# Antibody recognition of a helical surface on a TetR family regulator

A phenylalanine set among a tyrosine, a leucine and a second phenylalanine gave this site its aromatic character, with arginines along the margins. The target was a TetR family transcriptional regulator C-terminal domain-containing protein from Microbacterium, and the binder was an antibody Fv. All structures and judgments of binding described here came from computation, and none from experiment.

Target sequence: MDLFRHLVKTAFRNEERPGIVQAYTVLSAESVTDDHPGRDFFQTRYRTLRSEVDQAFRAVCAERGVDAPDTVDHAAAGILAVMDGLQVQWLLDPDRVELARASQFAIEALVAAVLSPQPSDVSA

Starting design: VH: EVQLVESGGGLVQPGGSLRLSCAASGYTIDDYITHWVRQAPGKGLEWIGGIIAEFGYSIFSPKFKGRFTISADTSKNTAYLQMNSLRAEDTAVYYCARLDKPPYLAYWGQGTLVTVSS VL: DIQMTQSPSSLSASVGDRVTITCRASSSDSSLRVHWYQQKPGKAPKLLIYSNSKLQSGVPSRFSGSRSGTDFTLTISSLQPEDFATYYCQQSSNLSLAITFGQGTKVEIK

Predicted starting complex, target first:
Amino acid sequence: MDLFRHLVKTAFRNEERPGIVQAYTVLSAESVTDDHPGRDFFQTRYRTLRSEVDQAFRAVCAERGVDAPDTVDHAAAGILAVMDGLQVQWLLDPDRVELARASQFAIEALVAAVLSPQPSDVSA
Amino acid sequence: EVQLVESGGGLVQPGGSLRLSCAASGYTIDDYITHWVRQAPGKGLEWIGGIIAEFGYSIFSPKFKGRFTISADTSKNTAYLQMNSLRAEDTAVYYCARLDKPPYLAYWGQGTLVTVSS
Amino acid sequence: DIQMTQSPSSLSASVGDRVTITCRASSSDSSLRVHWYQQKPGKAPKLLIYSNSKLQSGVPSRFSGSRSGTDFTLTISSLQPEDFATYYCQQSSNLSLAITFGQGTKVEIK
């Protein structure tokens, strides 16, 4: 749970530093090209972040007696993707997107889904 | 109060090396991009590069790639410019500046003079 | 990278004159922003105008900025004795973290 609280705190901190959020957003997006000098850095960064979030989920699941190994992998990637996507939306429209509160909602929803999986009817 | 203070300038011989420091106070350098800008005597402002201290990721003007590196020590709230293989044309006042609310430079240090001379 | 061509390189003017300084960008990128700085001898640059036309706090209202296409303009509506200095434009863009300065415009007493 400490990591998830830290991610929420990070989202609140990011509202006070739009320049760094913009730099991260631009550099990470540009790094998807093969020859970009930041590609190895952002590939490693995302691998490290996914591993840390995955470990935090496994610790919470173990503490709560939950066995959901497939869900944990998707939730770890999902948390990072939602935080990144909300940053883009917030940078483009800061008056309509509340970065920190939207990130908190998404993090809490994914933690809840890992701890109490529920079927949905959005299946393809 | 936001302040930046450059230090480490001085006289150096051609081919030498020098490390400049940019000590920040009143804010955490992890929260802003720190840029290095120089100005040769009687000349205009020239952007060298910048660093995102939180990631340790630096960007450079193409002119300076290879000879200059930028780093940061977040525990000291300080950015650094390492200059190697110095030449006479590197003689300049070196400024650090904080990129505030992108994309402008509202906070500058006082500058530190580097003289490259035999 | 975006090139900024600043003109004129120098000008002579009298107190009370209207002064116009122009920077031309090599790209028509709509996200381009230009910022204007004043520098006096032996001092660090001081921000005057940011994001093309926004006046920095504490800067007199005789300073203004505008954009027309790839041309960015700093105007001093009525030159004062303290305005004799060198002026620089600086570009930035949402598409790149690189920055570029114009070569400067020295404003001298006529």

Residues were numbered sequentially along each chain, without an antibody numbering scheme. In the starting model, heavy-chain Phe55 and Tyr57 of CDR-H2 both lay against target Phe41. Heavy-chain Asp31 formed salt bridges with target Arg13 and Arg17, and heavy-chain Glu54 also paired with Arg17. Light-chain Leu97 rested on target Ala23 and Leu27.

## Trial 1: heavy-chain Thr28→Ser, Ile52→Val, Glu54→Lys; light-chain Leu97→Gln

Heavy-chain Thr28→Ser, Ile52→Val and Glu54→Lys, with light-chain Leu97→Gln, were disfavored by the calculation relative to the starting design. The variant could not be placed reliably, so only the old contacts offered clues. Lysine put a positive charge where glutamate had paired with target Arg17, and glutamine brought a polar amide to the nonpolar target Ala23 and Leu27. Either could have contributed.

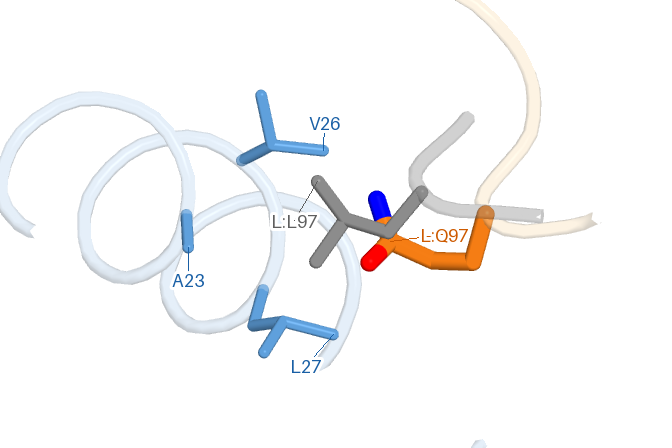
Light-chain Leu97→Gln, laid onto the earlier pose, with the old side chain gray, the new one orange, and target Ala23, Val26 and Leu27 blue. Here and below, any dashes link polar atoms that lie close in one sampled model; the discussion ignores those that don't recur across predictions.

## Trial 2: heavy-chain Asp30→Trp, Asp31→Gln, Ile33→Trp, Phe55→Leu

The heavy-chain set Asp30→Trp, Asp31→Gln, Ile33→Trp and Phe55→Leu was also disfavored, and yielded no dependable complex. Neutral glutamine could not reproduce the salt bridges to target Arg13 and Arg17, and two tryptophans may have crowded target Ile20, which their predecessors had only grazed. The starting design was retained.

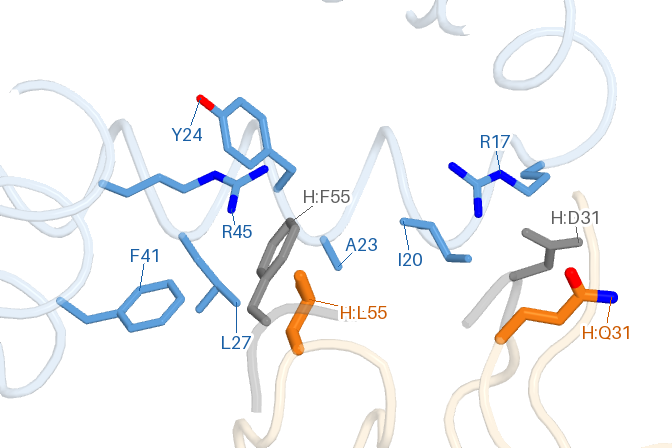
Heavy-chain Phe55→Leu and Asp31→Gln, with target residues including Arg17, Tyr24, Phe41 and Arg45.

## Trial 3: heavy-chain Ile52→Glu

Made alone, heavy-chain Ile52→Glu was disfavored by the calculation. The isoleucine had lightly touched target Ile20, Ala23 and Leu27, whereas the variant's placement was uncertain. A carboxylate among those nonpolar residues would probably have shed water without gaining a partner, so even a light contact could restrict the choice of side chain.

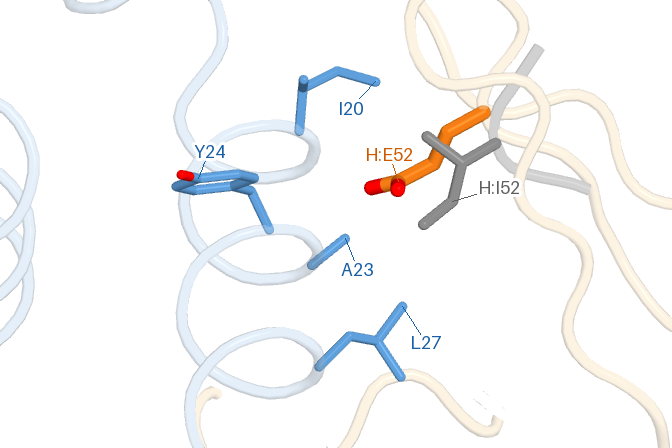
Heavy-chain Ile52→Glu beside target Ile20, Ala23, Tyr24 and Leu27.

## Trial 4: heavy-chain Phe55→Ile

Heavy-chain Phe55→Ile was favored by the calculation and gave a new best design so far. Phenylalanine had packed against target Tyr24, Phe41 and Arg45, and isoleucine kept these partners while adding Phe42. Heavy-chain Tyr57 also reached target Phe42, and heavy-chain Ile52 settled against target Ile20. The compact, branched side chain apparently let CDR-H2 sit closer than the flat ring had allowed.

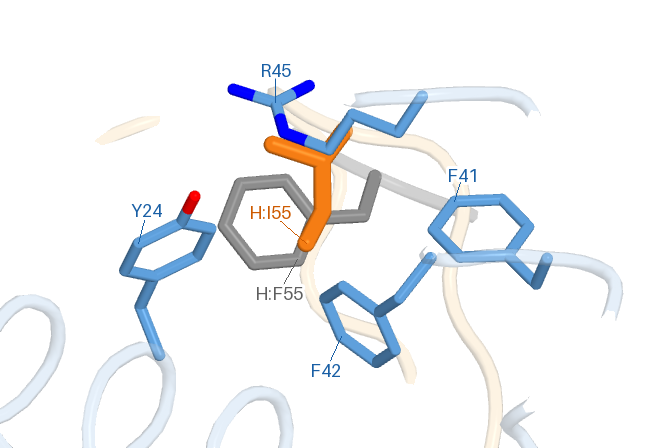
Heavy-chain Phe55→Ile among target Tyr24, Phe41, Phe42 and Arg45.

## Trial 5: heavy-chain Lys101→Trp

In CDR-H3, heavy-chain Lys101→Trp was favored and carried forward. Lysine had lain on target Pro18 and Gly19 and formed a hydrogen bond to Gln22. Tryptophan lost that bond but packed against the same residues. Glycine leaves the helix backbone exposed, and a broad ring may have covered it better than a flexible, charged chain.

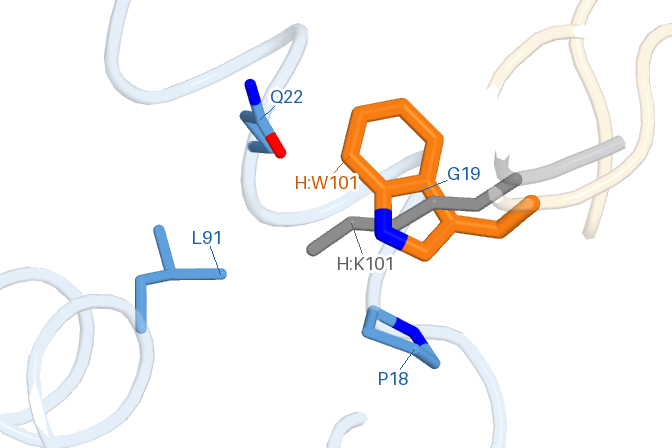
Heavy-chain Lys101→Trp with target Pro18, Gly19, Gln22 and Leu91.

## Trial 6: heavy-chain Asp31→Glu, Tyr57→Ile; light-chain Asn94→Tyr, Leu97→Ser

Heavy-chain Asp31→Glu and Tyr57→Ile were combined with light-chain Asn94→Tyr and Leu97→Ser, and the calculation strongly disfavored the result. Although still acidic, heavy-chain Glu31 lost the salt bridges to target Arg13 and Arg17, suggesting that reach mattered as well as charge. Heavy-chain Ile57 gave up target Leu27 and Gly38, and heavy-chain Ile55 lost Phe42 and Arg45. New contacts, including a hydrogen bond from light-chain Ser97 to target Glu30, evidently did not compensate.

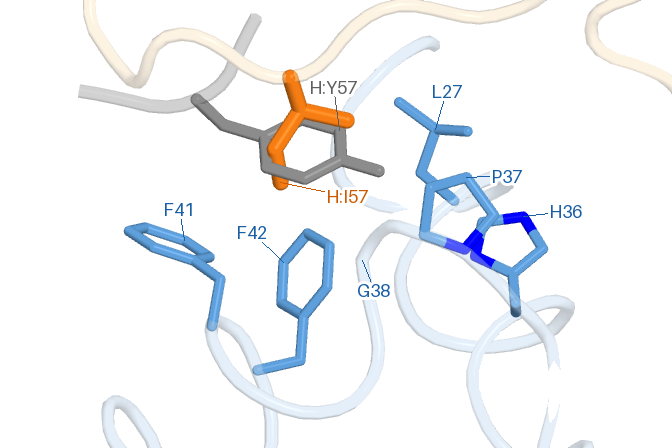
Heavy-chain Tyr57→Ile with target Leu27, His36, Pro37, Gly38, Phe41 and Phe42.

## Trial 7: light-chain Leu95→Ser

Light-chain Leu95→Ser was essentially neutral in the calculation and was not adopted. Both side chains merely brushed target Glu30, so there was probably little to gain or lose.

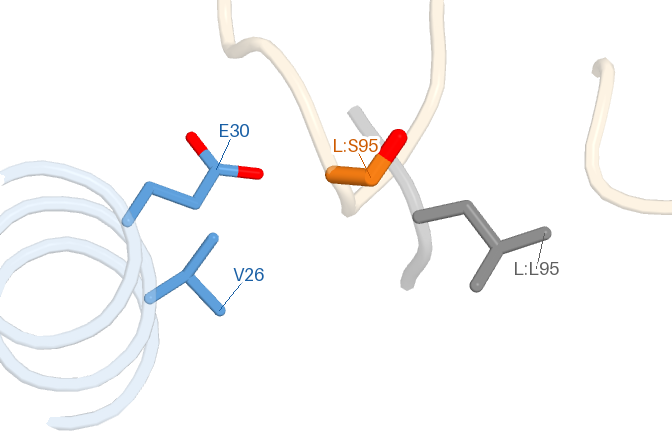
Light-chain Leu95→Ser near target Val26 and Glu30.

## Trial 8: heavy-chain Thr28→Ser, Ile52→Pro, Ile55→His, Tyr57→Phe

Together, heavy-chain Thr28→Ser, Ile52→Pro, Ile55→His and Tyr57→Phe were heavily disfavored against the best design so far. Heavy-chain His55 packed on target Ile20 and Tyr24, and heavy-chain Phe57 on target Leu27, Pro37 and Gly38, but neither retained Phe41 or Phe42. The proline also lost isoleucine's contact with target Ile20. Withdrawal from the phenylalanine pair was a plausible cause, though no single substitution could be blamed.

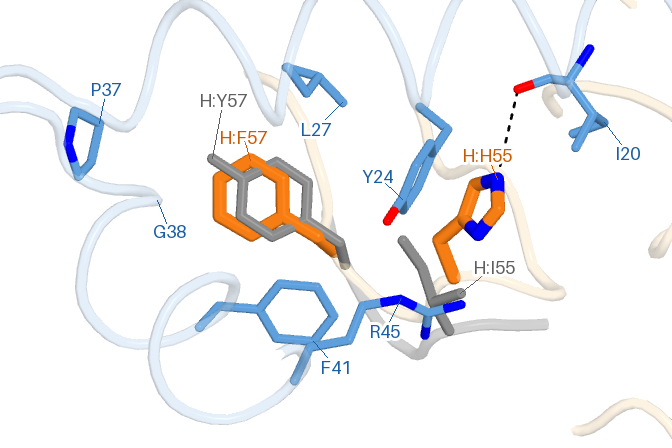
Heavy-chain Tyr57→Phe and Ile55→His, with target residues including Tyr24, Leu27, Gly38 and Phe41.

## Trial 9: heavy-chain Pro102→Val; light-chain Leu95→Ser, Ala98→Pro

Heavy-chain Pro102→Val with light-chain Leu95→Ser and Ala98→Pro was favored by the calculation, and all three were kept. The contacts did not explain this. Neither heavy-chain 102 nor light-chain 98 touched the target steadily before or after, and light-chain Leu97 lost its packing on target Ala23. Since the serine alone had been neutral, a change in loop shape from removing one proline and adding another was a possible reason.

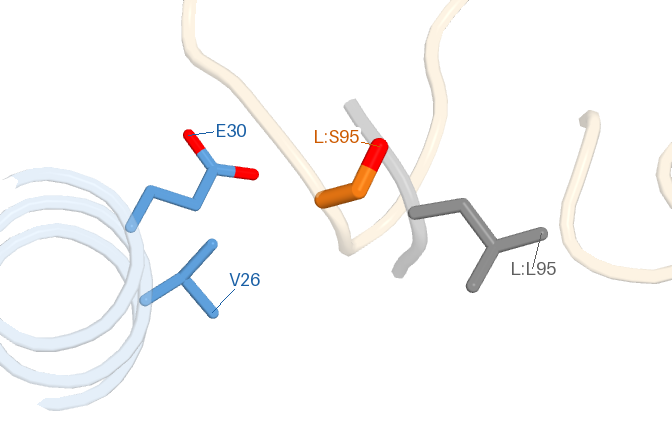
Light-chain Leu95→Ser alongside target Val26 and Glu30.

## Trial 10: heavy-chain Thr28→Ser, Trp101→Pro, Leu105→Ser; light-chain Ser96→Glu

This trial joined heavy-chain Thr28→Ser, Trp101→Pro and Leu105→Ser to light-chain Ser96→Glu. The calculation favored the variant, which became the best design so far. Proline kept only target Gly19 of the tryptophan's partners, and the other new residues made little or no contact. The gains appeared next door: heavy-chain Val102 now packed against target Gly19 and Gln22, and light-chain Ser95 against target Ala23. Both CDR3 loops may have shifted into a better fit.

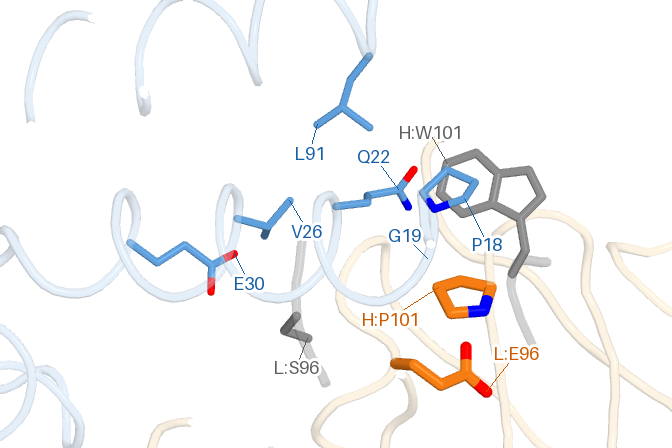
Heavy-chain Trp101→Pro and light-chain Ser96→Glu, with target residues including Pro18, Gly19, Gln22 and Glu30.

## Trial 11: heavy-chain Tyr32→Trp, Ile55→Ala; light-chain Asn94→Pro

Heavy-chain Tyr32→Trp and Ile55→Ala, with light-chain Asn94→Pro, were strongly disfavored. Alanine retained target Tyr24 and Phe41 but fell short of Phe42 and Arg45, probably leaving the patch underfilled. Heavy-chain Ile33 and Val102 lost packing too, although the tryptophan gained target Arg17. The hydrogen bond from light-chain 94 to target Gln22 survived, as it ran through the backbone.

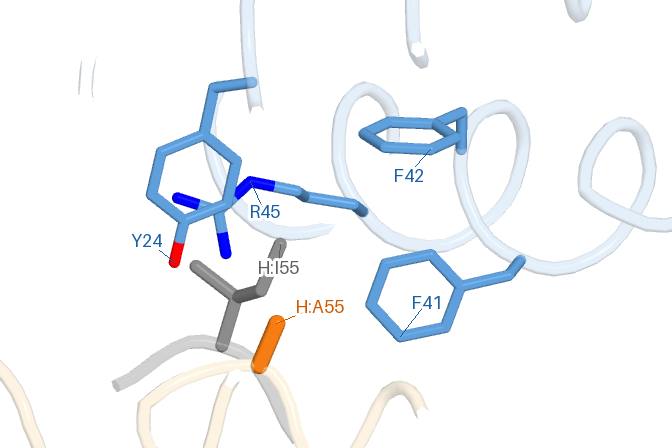
Heavy-chain Ile55→Ala among target Tyr24, Phe41, Phe42 and Arg45.

## Trial 12: heavy-chain Gly56→Ile

Heavy-chain Gly56→Ile made no appreciable difference to the calculation, and glycine stayed. Although it lay between two well-packed residues, this position only skimmed target Phe41 in either form. The added side chain presumably pointed away from the interface.

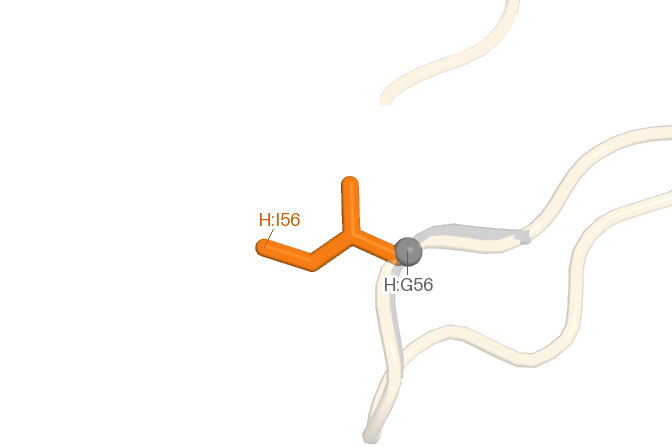
Heavy-chain Gly56→Ile, with no target residue close enough to be drawn.

## Trial 13: heavy-chain Ile55→Leu, Tyr57→Leu, Val102→Tyr; light-chain Ser95→Pro

When heavy-chain Ile55→Leu, Tyr57→Leu and Val102→Tyr accompanied light-chain Ser95→Pro, the variant was sharply disfavored. Heavy-chain Leu55 missed target Phe42, as the original phenylalanine had, hinting that branching mattered beyond hydrophobicity. Heavy-chain Leu57 lost target Leu27 and Gly38, and heavy-chain Tyr102 lost target Pro18 and Gly19. Beside the new proline, light-chain Asn94 no longer made its backbone hydrogen bond to target Gln22. The cost could not be divided among these losses.

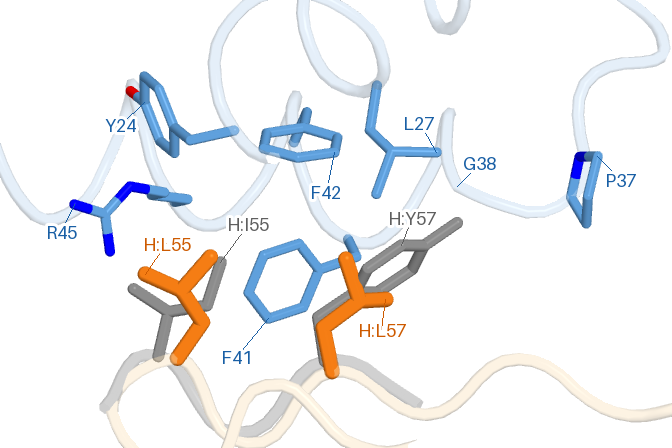
Heavy-chain Tyr57→Leu and Ile55→Leu, with target residues including Tyr24, Leu27, Phe41 and Phe42.

## Trial 14: heavy-chain Tyr32→Gln, Ile59→Phe, Asp100→Tyr; light-chain Asn94→Arg

Heavy-chain Tyr32→Gln, Ile59→Phe and Asp100→Tyr, plus light-chain Asn94→Arg, were disfavored by the calculation. Where aspartate had made only glancing contact, heavy-chain Tyr100 packed on target Arg17 and Gly19 and formed hydrogen bonds to their backbone. Against this, heavy-chain Val102 lost target Gln22, and heavy-chain 59 lost its slight touch on target Leu27. The contacts did not clearly account for the outcome.

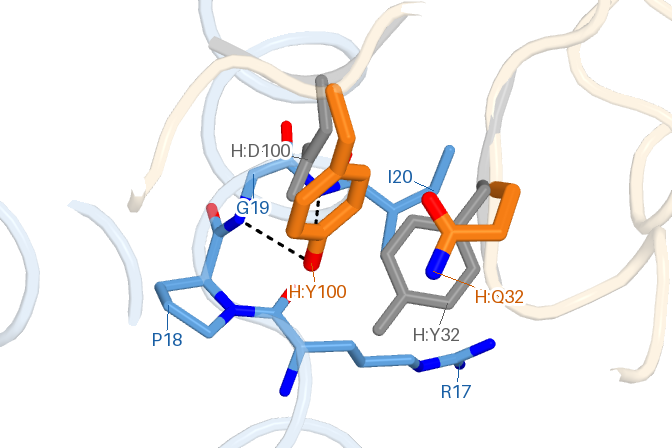
Heavy-chain Asp100→Tyr and Tyr32→Gln beside target Arg17, Pro18, Gly19 and Ile20.

## Trial 15: heavy-chain Ile59→Val

Heavy-chain Ile59→Val came out about level with the best design so far, which was retained. Shortening the side chain removed a marginal contact with target Leu27 that had apparently contributed little.

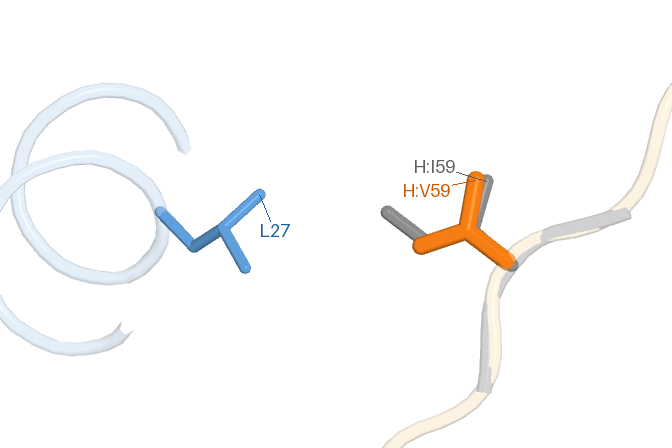
Heavy-chain Ile59→Val near target Leu27.

## Trial 16: heavy-chain Ile55→Gln

The single substitution heavy-chain Ile55→Gln was strongly disfavored by the calculation. Glutamine kept target Tyr24 and Arg45, even adding a hydrogen bond to the arginine, but lost Phe41 and Phe42. With nothing else substituted, this suggested that nonpolar packing on those rings was worth much more than a polar bond at their edge.

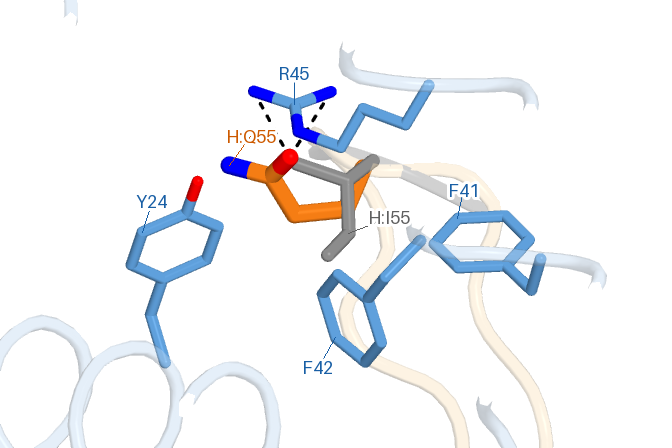
Heavy-chain Ile55→Gln among target Tyr24, Phe41, Phe42 and Arg45.

## Trial 17: heavy-chain Gly56→Trp, Tyr57→Ile, Val102→Gln

Heavy-chain Gly56→Trp, Tyr57→Ile and Val102→Gln were disfavored by a wide margin. The tryptophan hardly met target Phe41, the isoleucine lost target Gly38, and the glutamine only grazed target Pro18, Gly19 and Gln22, where valine had packed. Heavy-chain Ile55 also lost target Phe42, and heavy-chain Ile33 lost target Ile20. The fit seemed to have loosened across the heavy-chain loops.

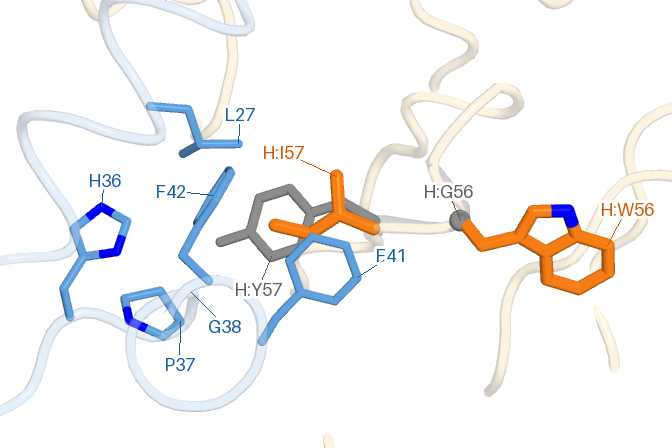
Heavy-chain Tyr57→Ile and Gly56→Trp, with target residues including Leu27, Gly38, Phe41 and Phe42.

## The resulting design

The best design overall came from trial 10 and was strongly favored over the start, with a confidently predicted interface. It carried heavy-chain Thr28→Ser, Phe55→Ile, Lys101→Pro, Pro102→Val and Leu105→Ser, and light-chain Leu95→Ser, Ser96→Glu and Ala98→Pro.

Final design: VH: EVQLVESGGGLVQPGGSLRLSCAASGYSIDDYITHWVRQAPGKGLEWIGGIIAEIGYSIFSPKFKGRFTISADTSKNTAYLQMNSLRAEDTAVYYCARLDPVPYSAYWGQGTLVTVSS VL: DIQMTQSPSSLSASVGDRVTITCRASSSDSSLRVHWYQQKPGKAPKLLIYSNSKLQSGVPSRFSGSRSGTDFTLTISSLQPEDFATYYCQQSSNSELPITFGQGTKVEIK

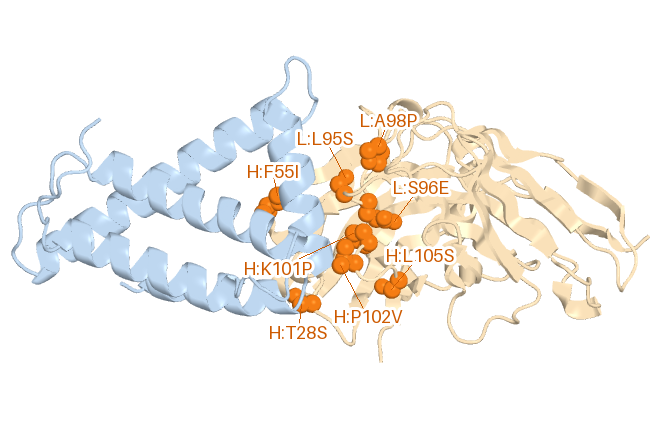
The whole final complex, with the target pale blue, the binder pale orange and the side chains that differ from the start as orange spheres.

## What the predictions favored

Above all, the predictions favored nonpolar packing by CDR-H2 around target Tyr24, Phe41 and Phe42. Isoleucine at heavy-chain 55 was preferred to phenylalanine and, by far, to glutamine. Heavy-chain Tyr57 spanned target Leu27, Gly38 and both phenylalanines, and every variant replacing it was strongly disfavored, though it was never changed alone. Heavy-chain Ile33 and Ile52 covered target Ile20, while acidic heavy-chain Asp31 paired with target Arg13 and Arg17, and heavy-chain Glu54 with Arg17.

Along target Pro18 to Leu27, the favored design placed heavy-chain Pro101 and Val102, light-chain Ser95 and Leu97, and a backbone hydrogen bond from light-chain Asn94. The proline, valine and serine were adopted in combinations, so their individual worth remained uncertain. Heavy-chain 56 and 59 each tolerated an aliphatic substitution without benefit.

The clearest things to avoid were an acid at heavy-chain 52 and a polar side chain at heavy-chain 55. Combined substitutions also argued against shrinking the latter to alanine or disturbing the acids facing the target's arginines. New hydrogen bonds did not rescue predicted binding in variants that gave up packing on the phenylalanines.